Nanobody design against a Clostridium Crp/Fnr family regulator

Our target is a Crp/Fnr family transcriptional regulator from Clostridium, with this sequence: MSEDISRKLGLLYDIYPVLKDINKKSNGVFEEKIILIELKSGEFIKSSEEKSCAGFPLVIRGEIKIQRINEEGDETNLYTIKKGELCHEAFGCFMNCLPLNIEGYAIQNLEMFIVPPEVLSKYLFNNLEFFQALYKDLYRKFRGIIDKNENIIHEPIDTRLAKFLKEKGTSNIYITHNEIAKEIGSSREVVSRKLKKLENEGVLTLSRGKITLIKKL

Our starting binder is a nanobody, numbered sequentially along its chain: QVQLVESGGGLVQAGDSLRVSCAGSGFTFSSYRMGWFRQAPGKEREFVASINKKGEALYADSVRGRFTISRDNAESMMYLQMNSLKPEDTAVYYCAAQRKRRGSYVDAESYDYWGQGTQVTVSS

Every structure and every effect on binding that follows is a computed prediction, and none has been measured.

We begin with the replacement G103R, in the binder's CDR3 loop. Predicted affinity decreases relative to the starting design, which is our reference until something improves on it. The glycine only grazes target F44, and the arginine, for all its length, does no more. Meanwhile the binder shifts on the target, so that its D61 no longer rests against target Q108, nor its R101 against target F44. The large side chain seems to disturb the fit while adding nothing, and we keep the glycine.

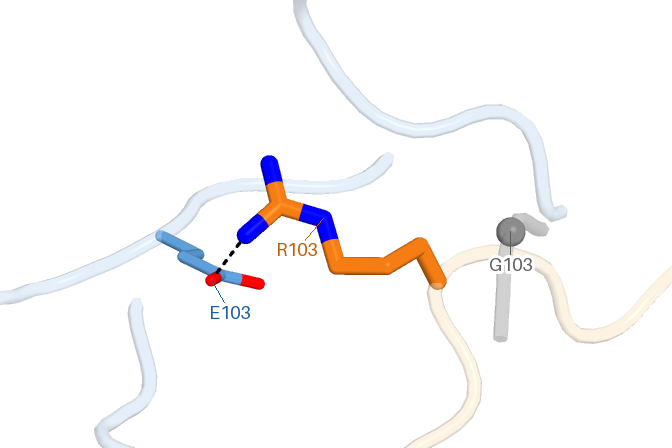
G103R near target E103, with the old binder laid onto the new pose, the old side chain in gray, the new one in orange and the target residue in blue. Dashes in these pictures mark polar contacts in a single prediction; only those that persist from model to model count as bonds in the text.

The second trial combines E56G in CDR2 with V106L in CDR3, and the pair is predicted to weaken binding. In the reference, binder E56 hydrogen-bonds to target N77, although it sits near the like charge of target E75, and binder V106 lies against target G42. The variant cannot be placed reliably on the target, so we have no new contacts to read. Losing the hydrogen bond may cost more than relieving the repulsion gains, but we cannot separate the two replacements. Neither is kept.

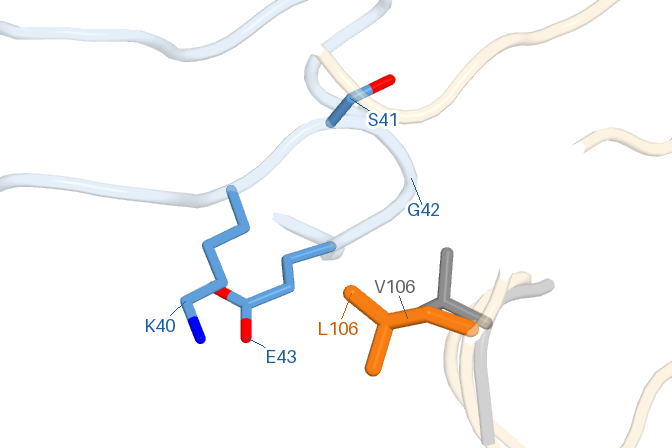
V106L beside target K40, S41, G42 and E43, with the variant laid onto the earlier design's pose.

Next comes G103A, back in CDR3. This variant is predicted to bind more weakly. Alanine adds just a methyl group to a residue that hardly meets target F44, yet no dependable binding arrangement emerges. Since a small side chain and a large one both do worse, the loop may need the backbone freedom of glycine here. G103 stays.

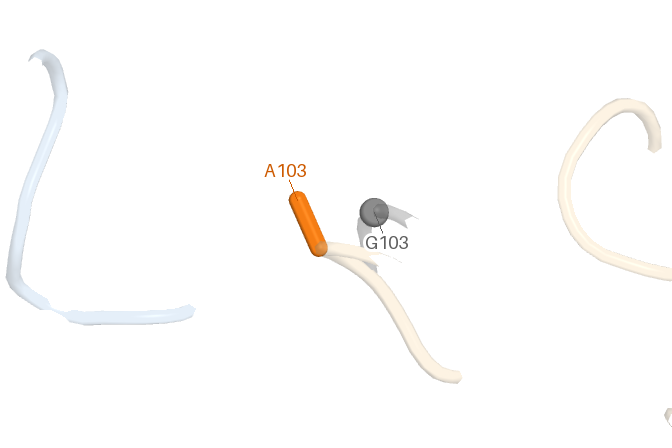
G103A in the binder, with no target residue close enough to be drawn.

One position along, we try S104N, and predicted affinity increases. The serine only brushes target G42 and F44. Asparagine reaches farther, settling against target E43 and hydrogen-bonding to the backbone of target F44. Its neighbour, binder Y105, also gains a backbone-to-backbone hydrogen bond with target G42. A reasonable reading is that the amide suits the exposed backbone of this target loop and helps draw CDR3 alongside it. The S104N design becomes the reference.

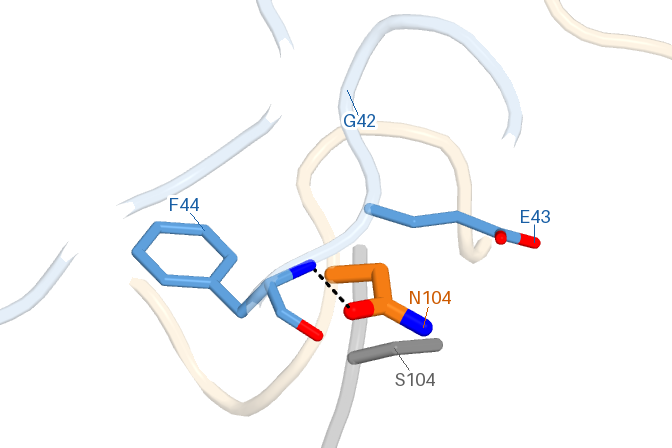
S104N with target G42, E43 and F44.

At the same position, the fifth trial makes N104G. Predicted affinity is lower. Glycine retains only a glancing contact with target F44. The packing on target E43 and the hydrogen bond to F44 disappear, as does the backbone bond between binder Y105 and target G42. These contacts arrive with asparagine and leave with it, which supports the idea that its side chain holds this stretch in place. We retain N104.

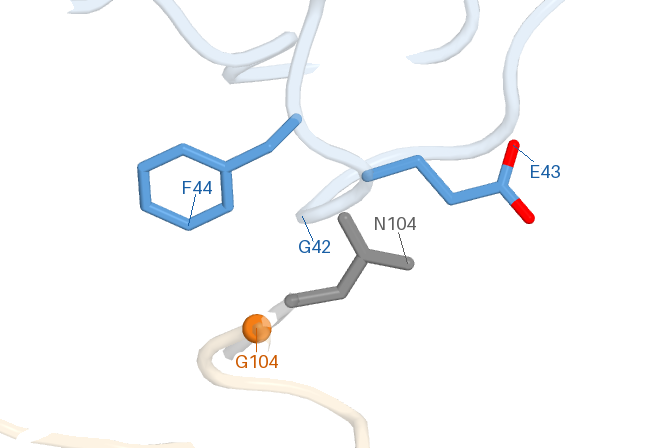
N104G with target G42, E43 and F44.

Now consider Y105H, also in the binder's CDR3. It is predicted to weaken binding severely. Besides its backbone bond to target G42, the tyrosine packs against two target aromatics, F44 and the target's own Y105, and hydrogen-bonds to target Q67 and E75. With histidine, there is no trustworthy model of the complex. Presumably the smaller, more polar ring cannot both cover the aromatic patch and reach those polar partners. The binder keeps its tyrosine.

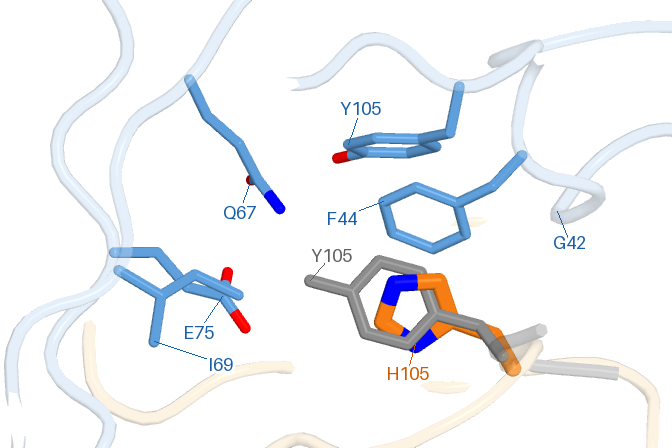
Binder Y105H among target G42, F44, Q67, I69, E75 and Y105, with the variant laid onto the earlier design's pose.

We move to CDR2 for Y59S, which leaves predicted affinity about the same. Tyrosine and serine both hydrogen-bond to target S41 through the binder's backbone. That contact does not use the ring, which probably explains why removing it matters so little. With no clear gain, the reference stands.

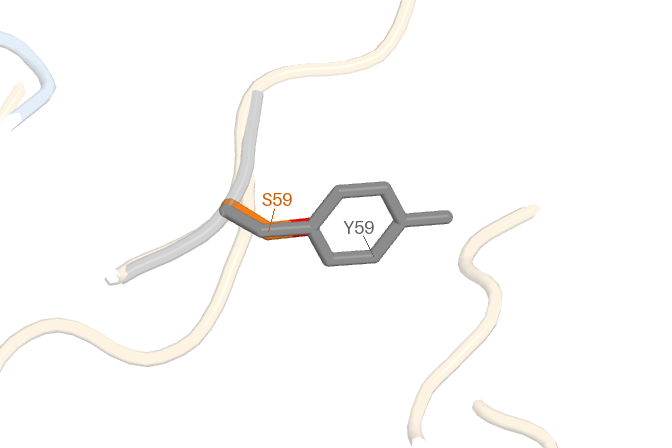
Y59S in the binder, with no target residue near enough to be shown.

The eighth trial is R101F in CDR3, and predicted affinity decreases. The arginine does two jobs, lying against target F44 and forming a salt bridge with target E103. Phenylalanine packs against target F44 and I69, but it has no charge for the salt bridge. Nearby, binder N104 loses its contacts with target E43 and F44, and binder Y105 loses its backbone bond to target G42. Hydrophobic contact apparently cannot make up for a charge pair that may also steady the loop. R101 remains.

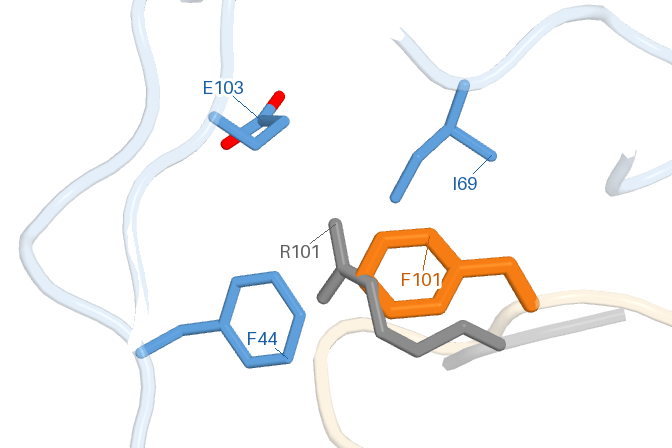
R101F with target F44, I69 and E103.

Then we pair L58I in CDR2 with R101L in CDR3. This design is predicted to bind far more weakly. In the reference, binder L58 nestles against target G42, Y105 and I107, while binder R101 engages target F44 and E103. The variant's position on the target is too uncertain to interpret. Leucine cannot form the salt bridge, and isoleucine may fit its patch differently, but this trial does not tell us how the loss divides. Both replacements are dropped.

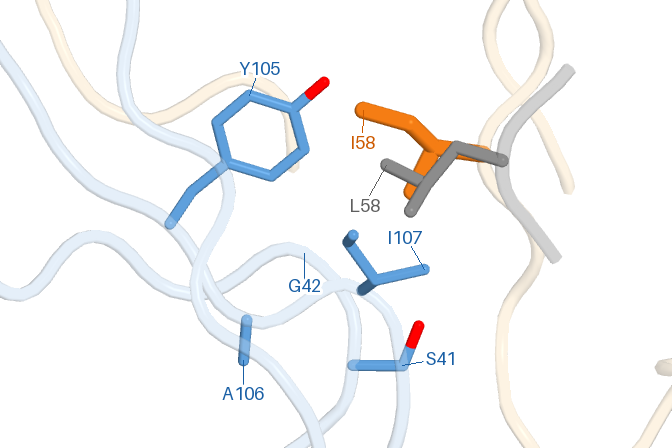
L58I with target S41, G42, Y105, A106 and I107.

With K53S, in CDR2, predicted affinity is lower. The lysine forms a salt bridge with target D74 and a hydrogen bond to the backbone of target E72, whereas serine makes no lasting contact. Binder D61 picks up a hydrogen bond to target N109, but binder N104 comes away from target E43, and binder Y105 loses its bond to target G42. This acidic stretch of the target appears to favor a long, positively charged partner, and we keep K53.

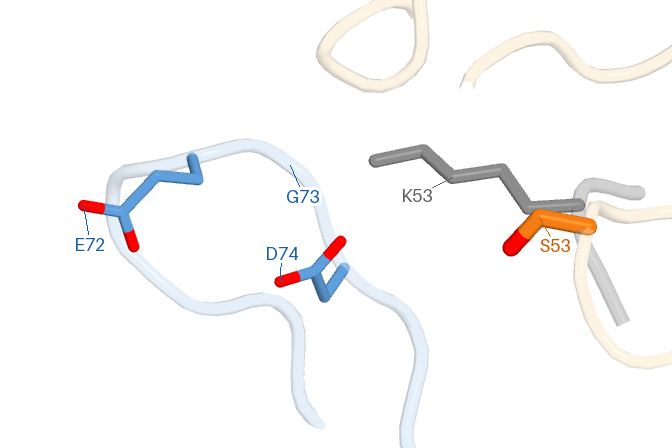
K53S with target E72, G73 and D74.

The eleventh trial takes L58I on its own, and it is predicted to weaken binding. Of leucine's three target partners, isoleucine keeps Y105 and loses G42 and I107. An added hydrogen bond from binder D61 to target N109 does not compensate. The two side chains are the same size, but isoleucine branches closer to the backbone, so shape is the likely issue. The loss is smaller than with the earlier pair, suggesting that R101L contributes there too. L58 stays.

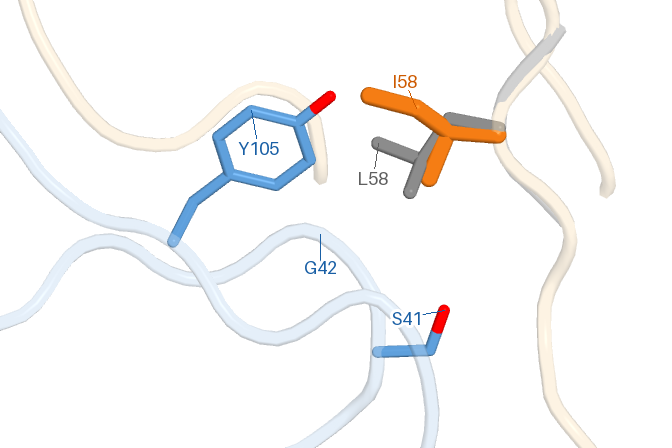
L58I near target S41, G42 and Y105, with the old binder laid onto the new pose.

Next we combine Y59N in CDR2 with V106L in CDR3. Together they are predicted to strengthen binding. Binder N59 preserves the backbone hydrogen bond to target S41. At binder position 106, where valine touches only target G42, leucine also reaches target K40 and E43. It is tempting to credit that wider contact, but neither replacement is tested alone, and V106L also belongs to the unfavorable pair in the second trial. Both go forward into the new reference, alongside N104.

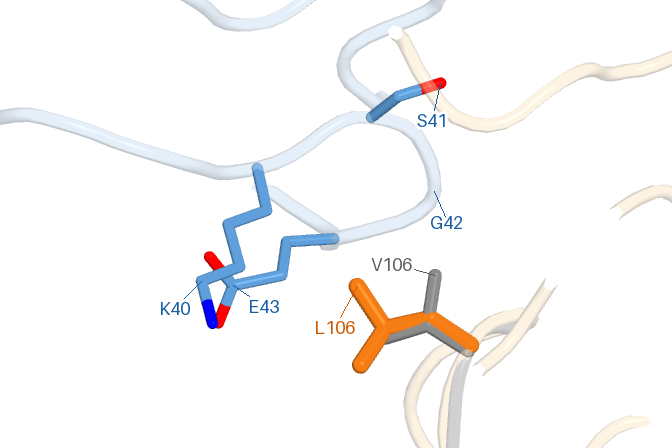
V106L beside target K40, S41, G42 and E43, with the old binder laid onto the new pose.

At that same CDR3 position we now make L106S, and predicted affinity is higher. Serine gives up leucine's contacts with target K40 and E43 and touches only target G42, so the contacts do not explain the gain. Perhaps a small polar group is more comfortable than a hydrophobic one beside those charged residues. In any case, the result cautions us against attributing the previous gain to leucine's extra packing. S106 joins the reference.

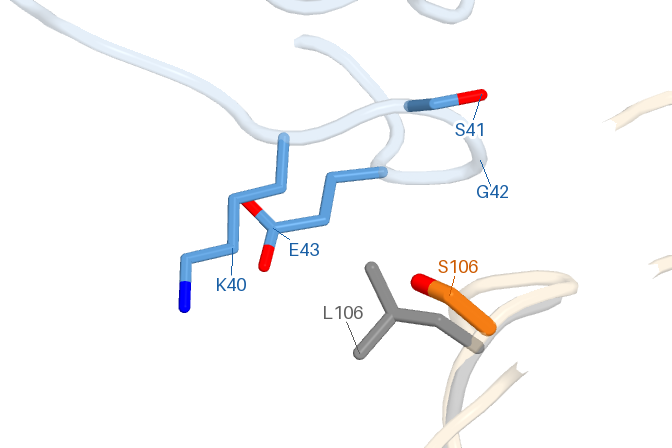
L106S with target K40, S41, G42 and E43.

Returning to CDR2, we try K54S. Predicted affinity is essentially unchanged. The lysine hydrogen-bonds to the backbone of target E75, and serine has no consistent partner on the target. However, binder E56 gains a salt bridge with target K65, which may offset the loss. The reference keeps K54.

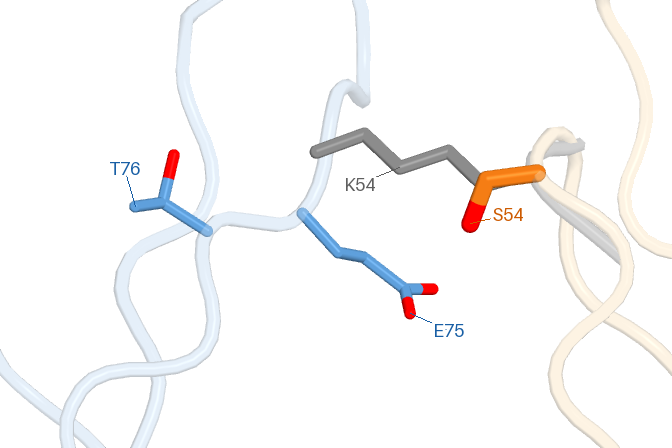
K54S with target E75 and T76.

The best design overall therefore carries Y59N, S104N and V106S relative to the start. It is predicted to bind much more tightly than the starting nanobody, with moderate confidence in the modelled interface. Here is its sequence: QVQLVESGGGLVQAGDSLRVSCAGSGFTFSSYRMGWFRQAPGKEREFVASINKKGEALNADSVRGRFTISRDNAESMMYLQMNSLKPEDTAVYYCAAQRKRRGNYSDAESYDYWGQGTQVTVSS

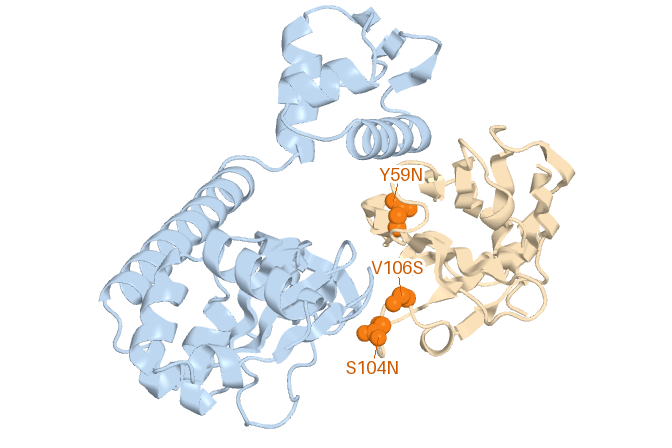
The whole final complex, with the target in pale blue, the binder in pale orange and the side chains changed by Y59N, S104N and V106S as orange spheres.

So what does this target want from a binder? In CDR3, the predictions favor tyrosine at 105 to span aromatic and polar partners, asparagine at 104 to bond with the backbone of target F44, and arginine at 101 to combine packing with a salt bridge to target E103. In CDR2, they favor leucine at 58 against target G42, Y105 and I107, and lysine at 53 facing target D74. Binder R33 and N52 hold target E75, and the binder's framework residues D61 and R64 meet the target loop around Q108, although no trial replaces these four.

Elsewhere on the binder, serine is preferred to leucine at 106, position 59 bonds through its backbone and tolerates different side chains, and position 54 accepts serine as well as lysine. The predictions argue against replacing G103, shrinking the ring at 105, removing the positive charge at 53 or 101, and changing the branching at 58.